The target was the CARDB protein from Streptomyces, possibly a single domain of it: MSEPTREATDQRWCEKVTVSFRNTGGSAVRSGTVTLGTHIIGALGIDWATIDSKRDLPVPIAAGAGSTKTWTVCVDDWRVPLGMHIETRDVSVQWK

The starting binder was an antibody Fv: VH: EVTLKESGPALVKPTQTLTLTCTFSGFSLSIRGTLVGWIRQPPGKALEWLANIRSNDKKSYNPSLKNRLTISKDTSKNQVVLTMTNMDPVDTATYYCARFTFRSLDVWGQGTMVTVSS VL: DIQMTQSPSSLSASVGDRVTITCLASEDIRKNLAWYQQKPGKAPKLLIYAASRLQSGVPSRFSGSGSGTDYTLTISSLQPEDFATYYCQQYNTSRLTFGGGTKVEIK

Co-folded model of the target and the binder:
């Protein structure tokens, strides 16, 4: 997996997140869960909080193949006061 | 200075509907980022969250009480109203309203005691 | 919903003691945790948010720590005004849940 690329939206509590996946195993991946960690970043770059969200892994992914998926990831608007923003930095995958 | 104050009846009979009003000052629900919530505390027992309402009128309810609760707001009056149906003696508690932000429940009203009794 | 288990349910302590209160969440709450102090007949008062950040006007003898599911409130030197009931509360979700409370009593 690569670090997510991020694209802002007109709502500061939402962003578009693109993740690339590679199956380095010997068999196809047919199911899995992606956990995305979205950080609440304040002035001076201080990391105030993290909120996890889950998505379905874009399956199937053949052995040795890759896949790319874009999601809109949002946190609750009350978490992100004016002057703060979000950064979805964390990606973890549990596959089967 | 941010303040909140609860108002409503001190005594309610079983099966009746409770209506509580939270009147607040020092902030507004017309702007995103702040919510008003309701929390109750039976005498000698723990705090229990009931509901929140946002500036965009989005609502969240305690799932164990969802069928009995309605929350609404009047932004021009700086008021939030909680309605709870089918009151029972086990609902006897102090009811608080509070401001909810990214810092959680940062300002509380003084609370109002509601007794449910025949 | 996320269950919050608070321990101990009560404790007795003397002025000057170091007091530690524990809060366990049923799942990872990513430090979205608050601590409240409540004195008899009064509304709760926010002490700490984001697990470790001190609310304005709260004395520095109060501190919070923890991550994941395990969180701690510490009072480094208990003062007479600190005898109260303390609650933890998660806001990792919009459906808020509280711990059962810890009553701190004078010994």
């Amino acid at each position: 997996m690569s670090e997510p690329t991020r694209e802002a939206t007109d709502q500061r509590w939402c962003e578009k997140v693109t993740v690339s996946f590679r199956n380095t195993g010997g068999s196809a991946v047919r199911s899995g869960t992606v956990t995305l960690g979205t950080h609440i970043i304040g002035a001076l770059g201080i990391d105030w909080a993290t909120i996890d969200s889950k998505r379905d892994l874009p399956v199937p992914i053949a052995a040795g193949a890759g896949s790319t998926k874009t999601w809109t990831v949002c946190v609750d608007d009350w978490r992100v006061p004016l002057g703060m923003h979000i950064e979805t930095r964390d990606v973890s995958v549990q596959w089967k | 200075e941010v303040t909140l104050k609860e108002s409503g009846p001190a005594l309610v009979k079983p099966t009746q509907t409770l209506t509580l009003t939270c009147t607040f000052s020092g902030f507004s629900l017309s702007i995103r980022g702040t919510l008003v919530g309701w929390i109750r505390q039976p005498p000698g027992k723990a705090l229990e969250w009931l509901a929140n309402i946002r500036s965009n009128d989005k609502k969240s309810y305690n799932p164990s009480l969802k069928n009995r609760l309605t929350i609404s707001k009047d932004t021009s009056k700086n008021q939030v109203v909680l309605t709870m149906t089918n009151m029972d003696p086990v609902d006897t508690a102090t009811y608080y309203c509070a401001r909810f932000t990214f810092r959680s429940l940062d300002v509380w009203g003084q609370g109002t005691m509601v007794t449910v009794s025949s | 919903d996320i269950q919050m288990t608070q321990s101990p349910s009560s404790l007795s302590a003397s002025v000057g003691d170091r007091v530690t209160i524990t809060c366990l969440a049923s799942e990872d709450i990513r430090k979205n945790l608050a601590w409240y102090q409540q004195k008899p007949g009064k509304a709760p008062k926010l002490l700490i948010y984001a697990a470790s950040r001190l609310q304005s006007g709260v004395p520095s003898r109060f501190s919070g720590s923890g991550s994941g599911t395990d969180y701690t409130l510490t009072i480094s030197s208990l003062q007479p005004e600190d005898f109260a009931t303390y609650y933890c509360q998660q806001y990792n979700t919009s459906r808020l849940t509280f711990g059962g409370g810890t009553k701190v009593e004078i010994k």

Numbering is sequential along each chain; antibody residues are marked heavy or light, and unmarked residues belong to the target. All structures and binding effects were computed from modelled interfaces, and none was measured.

The site comprised a short helix (D77 to R79), strand residues I46 to D52 and D90, and loop residues including R12, W13, D76, P81, L82 and M84. It offered aromatic surface at W48 and W78, and two acidic patches, with D76 and D77 facing the heavy chain and D52 and D90 facing the light. Each variant was made from, and compared with, the best design so far, termed the incumbent.

Heavy F100W gave a better predicted binder and became the incumbent. Both rings at this CDR-H3 position lay against W78, but hydrogen bonds appeared between the backbones of heavy F102 and W78, and between light S94 and D76. The larger ring may have adjusted how the neighbouring loops met the target.

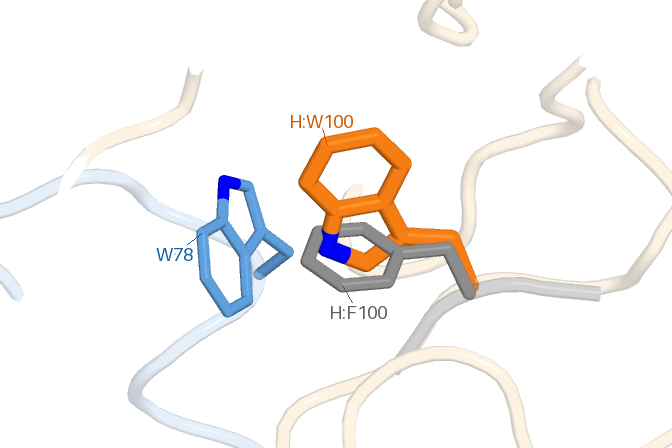
Heavy F100W beside target W78, with the old side chain in gray, the new in orange and the target in blue. Only one of the repeated predictions is pictured each time, with dashes for its possible hydrogen bonds; a bond that most other predictions lack is treated as absent in the text.

Heavy R32Y + heavy F102W + light N92V was strongly disfavored by the calculation. In the incumbent, heavy R32 formed a salt bridge with D77, heavy F102 nestled among W48, R79, P81 and M84, and light N92 made a backbone hydrogen bond to R79. The variant could not be placed reliably, and no single mutation could be blamed.

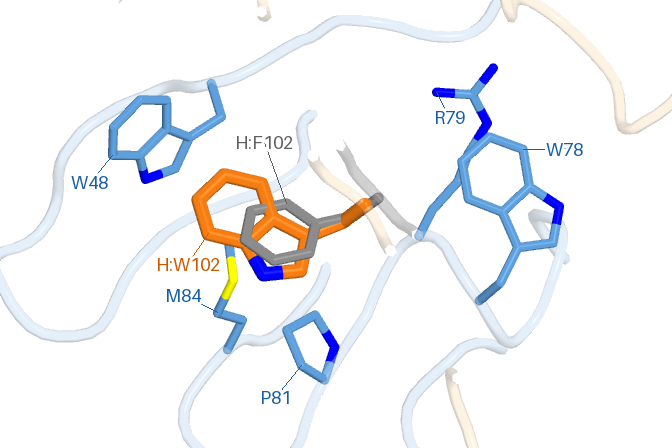
Heavy F102W among target W48, W78, R79, P81 and M84.

Light N32V produced a far poorer predicted binder. The CDR-L1 asparagine had hydrogen-bonded to the backbone of T50, which a valine side chain cannot do. Loss of that bond was a plausible cause, although no dependable model of the new complex emerged.

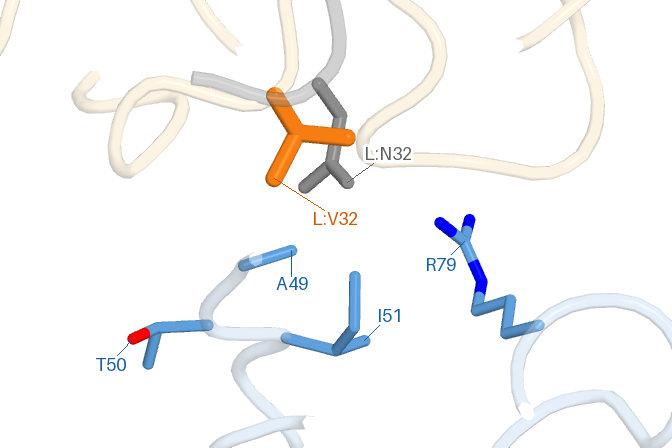
Light N32V near target A49, T50, I51 and R79.

Heavy R32S was predicted to be neutral. The CDR-H1 arginine had rested on W13 and paired with D77, whereas serine only grazed R12. The salt bridge therefore seemed to contribute little on balance.

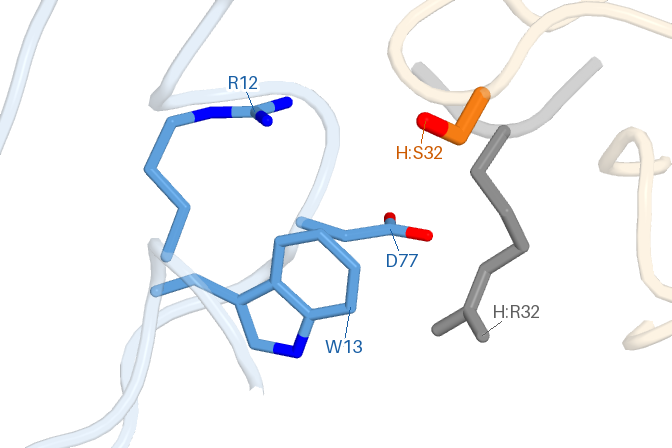
Heavy R32S with target R12, W13 and D77.

Light R30E was predicted to be severely deleterious. Arginine had lain against T50 and D52 and formed salt bridges with D52 and D90. The variant's binding geometry was uncertain, but repulsion between glutamate and this acidic pair was a likely explanation.

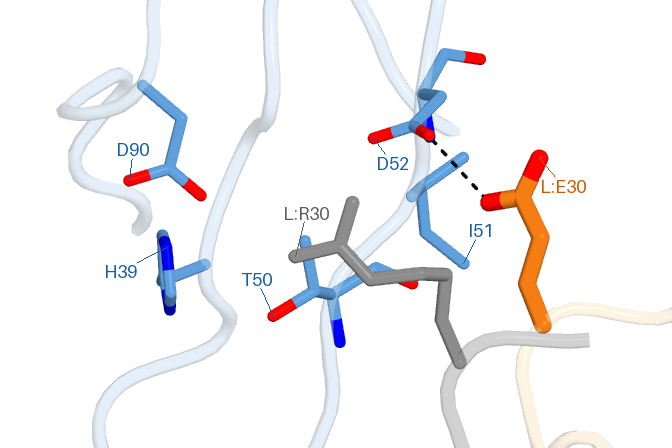
Light R30E with target T50, D52 and D90.

Heavy L35F + heavy W100Y + light R53F was a much poorer predicted binder. The two original heavy residues had contacted W78, and light R53 had leaned on W48. Packing at both tryptophans may have been disturbed, but without a trustworthy structure the cause remained open.

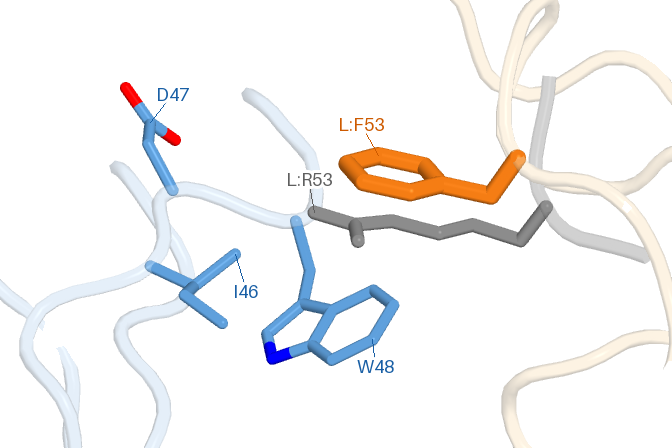
Light R53F beside target I46, D47 and W48.

Heavy G33N + light R30Y + light N92V was sharply disfavored by the calculation. The mutations added a side chain where glycine had skirted D77 and W78, removed the charge that paired with D52 and D90, and replaced a residue bonded to R79. No reliable arrangement was obtained, and their effects could not be separated.

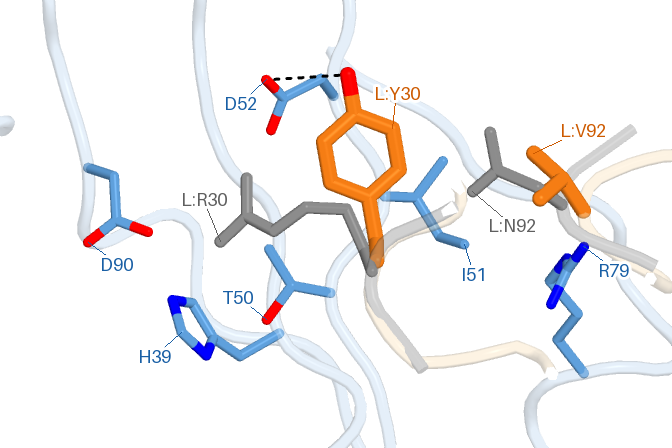
Light R30Y + light N92V with target T50, D52, R79 and D90.

Light A50I left predicted binding essentially unchanged. Isoleucine in CDR-L2 settled against W48, which alanine had scarcely reached, but the added hydrophobic contact brought no evident advantage and was not retained.

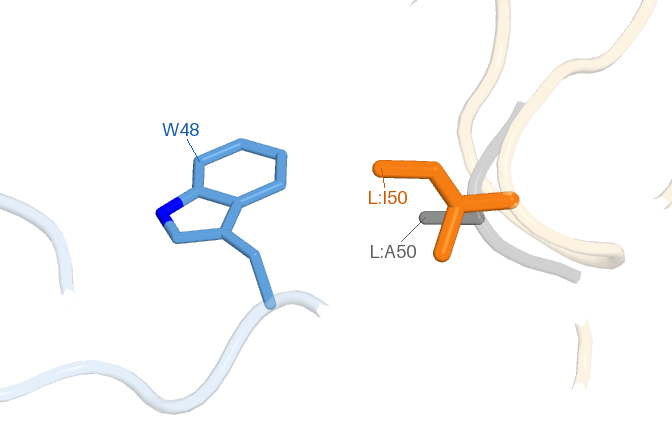
Light A50I beside target W48.

Heavy T101I + light R30S + light N92Y yielded a far poorer predicted binder. Heavy T101 had only brushed W78, while light R30 held the acidic pair and light N92 bonded to R79. The light mutations thus altered more substantial contacts, though the model was too uncertain to establish their responsibility.

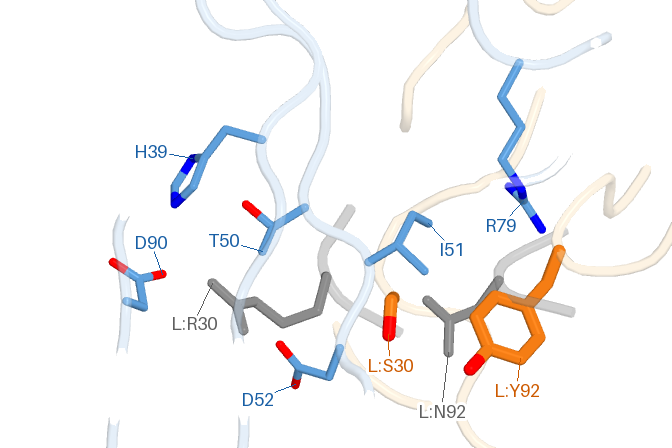
Light R30S + light N92Y with target T50, D52, R79 and D90.

Heavy R32S + heavy L35A + heavy R54D was strongly favored by the calculation and became the incumbent. Heavy S32 hydrogen-bonded to R12 and touched W13, and heavy A35 kept contact with W78. The arginines' salt bridges to D77 and D76 disappeared, as did the bond from light N92 to R79, and heavy D54 sat against the like-charged D77, which by itself would not explain a gain. Elsewhere, however, heavy I31 met L82, heavy S55 hydrogen-bonded to D77 and heavy N56 reached W13. Smaller side chains may have let CDR-H1 and CDR-H2 seat more closely. Since heavy R32S alone had been neutral, the gain appeared to need at least one of its companions.

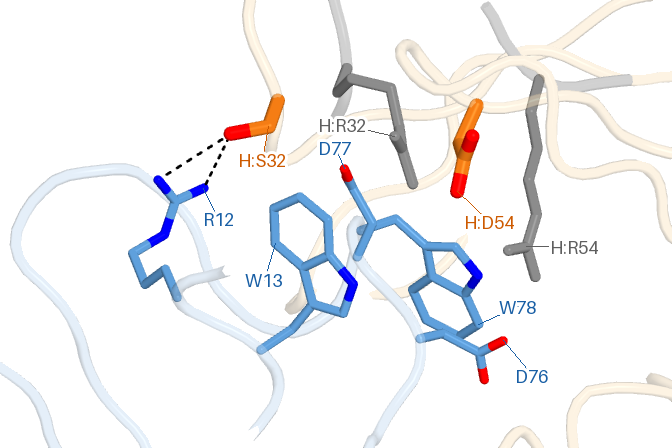
Heavy R32S + heavy R54D with target R12, W13, D76, D77 and W78.

Light L96F was neither favored nor disfavored by the calculation. Leucine had made no consistent contact, and phenylalanine reached W78. That gain was perhaps offset by losing the contact of heavy I31 with L82 and the bond from light S94 to D76.

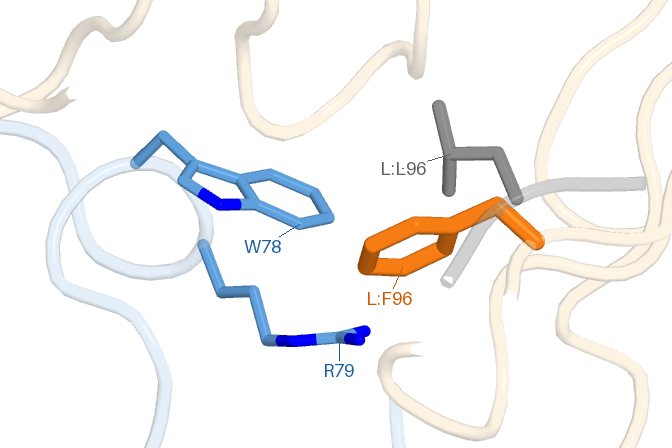
Light L96F near target W78 and R79.

Heavy G33H was predicted to be deleterious. Glycine had made a backbone hydrogen bond to D77; histidine instead lay against L82, which lost its contact with heavy I31. A side chain here may have hindered the close approach of CDR-H1.

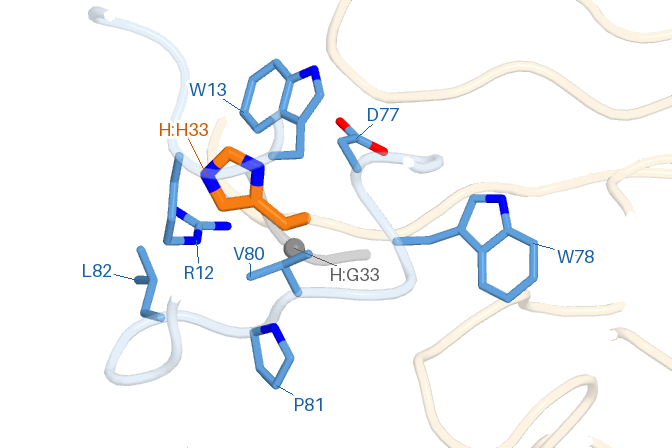
Heavy G33H with target D77, W78 and L82.

Light R30H made little difference to predicted binding and was not carried forward. Histidine gave up the salt bridges to D52 and D90 but still touched D52 and hydrogen-bonded to it, while heavy I31 parted from L82. A suitable hydrogen-bonding group could apparently stand in for a full positive charge.

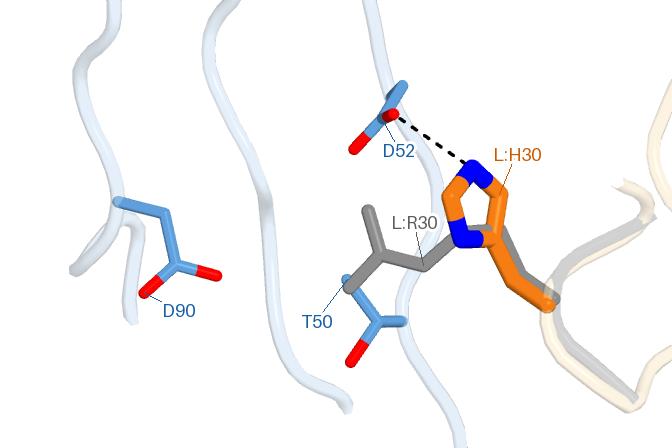
Light R30H with target T50, D52 and D90.

Heavy W100M was predicted to be beneficial and gave the new incumbent. Methionine preserved the contact with W78, and light N92 regained its backbone hydrogen bond to R79, although light S94 lost its bond to D76. An aromatic ring was evidently unnecessary, and a flexible hydrophobic chain may have fitted the remodelled interface better.

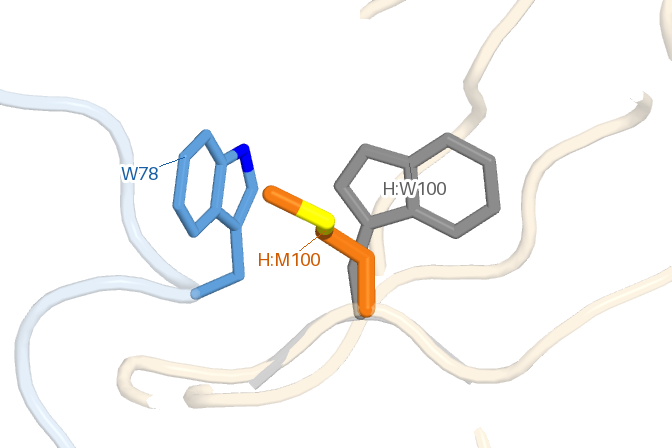
Heavy W100M beside target W78.

Heavy S32Q + heavy S55Y + light N32S was a much poorer predicted binder. Heavy Q32 preserved the contacts with R12 and W13. Heavy Y55 exchanged a hydrogen bond to D77 for contact with W13, and heavy N56 lost its hold on both residues. Light S32 lacked the bond to the T50 backbone and merely grazed I51. That loss recalled light N32V, although the disruption in CDR-H2 could also have been responsible.

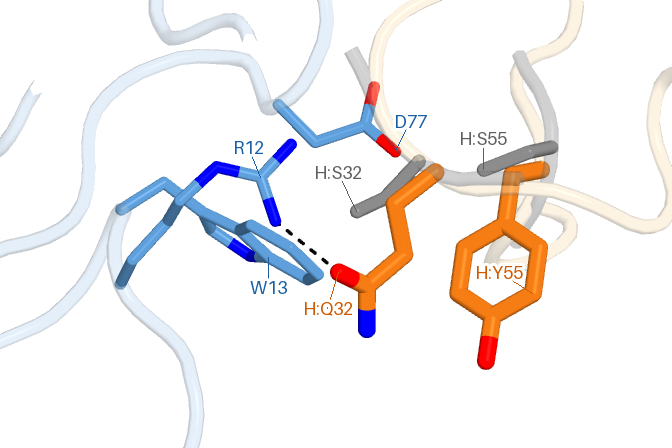
Heavy S32Q + heavy S55Y with target R12, W13 and D77.

Light S94N was neutral in the calculation. Asparagine hydrogen-bonded to D76, where serine had only skimmed D76 and R79. The bond may have done little more than repay the cost of displacing water.

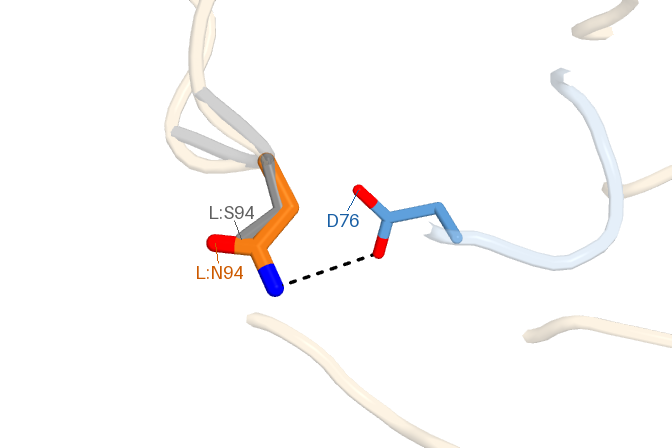
Light S94N beside target D76.

Light T93R gave a predicted binder on a par with the incumbent. Both side chains made only marginal contact with R79, and recovery of the bond between light S94 and D76 brought no clear benefit.

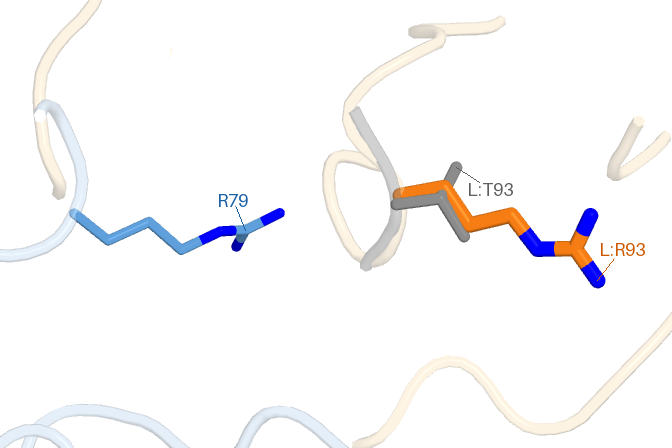
Light T93R near target R79.

Heavy A35S + heavy T101Y + light R30L was predicted to be highly deleterious. Heavy S35 stayed against W78, heavy Y101 reached P81 and heavy G33 gained a backbone hydrogen bond to D77, but heavy F102 lost contact with R79. Light L30 touched D52 without offering either salt bridges or a hydrogen bond. Covering that carboxylate with a nonpolar group was plausibly costly, though the mutation was not tested alone.

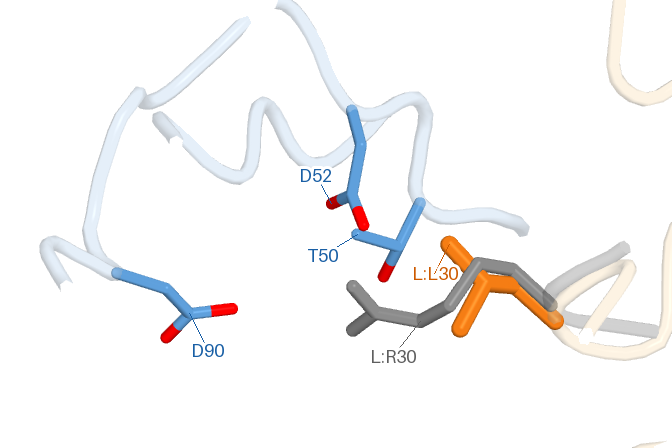
Light R30L with target T50, D52 and D90.

The best design overall carried heavy R32S + heavy L35A + heavy R54D + heavy F100M, with the light chain unchanged. It was a far better predicted binder than the start, and its interface was modelled with confidence.

Its sequence was: VH: EVTLKESGPALVKPTQTLTLTCTFSGFSLSISGTAVGWIRQPPGKALEWLANIDSNDKKSYNPSLKNRLTISKDTSKNQVVLTMTNMDPVDTATYYCARMTFRSLDVWGQGTMVTVSS VL: DIQMTQSPSSLSASVGDRVTITCLASEDIRKNLAWYQQKPGKAPKLLIYAASRLQSGVPSRFSGSGSGTDYTLTISSLQPEDFATYYCQQYNTSRLTFGGGTKVEIK

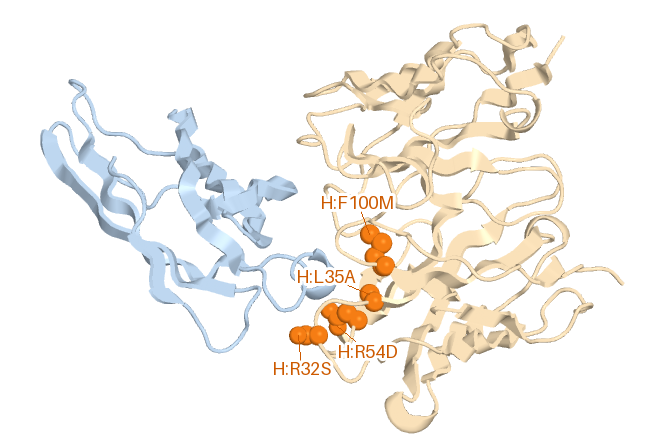
The final complex, with the target in pale blue, the binder in pale orange and side chains that differ from the start as orange spheres.

Taken together, the predictions favored a hydrophobic centre flanked by polar contacts. Heavy A35, heavy M100 and light Y91 surrounded W78; at heavy position 100, tryptophan surpassed phenylalanine and, in a later background, methionine surpassed tryptophan. Heavy F102 spanned W48, R79, P81 and M84, with light Y49 and light R53 also covering W48. Along the target strand, the calculation preferred asparagine at light 32 to bond with the T50 backbone, and arginine or histidine at light 30 to engage D52. Near R12, W13 and D77, it preferred compact residues (heavy S32, G33, D54, S55 and N56), together with heavy A35, over the original arginine-bearing arrangement, while heavy K58 paired with D76.

The clearest changes to avoid were an acid at light 30, valine at light 32 and histidine at heavy 33. Every combination that introduced a new aromatic side chain was also disfavored, although the rings themselves were never isolated as the cause. Extra contacts from light positions 50, 94 and 96 were tolerated but did not improve predicted binding.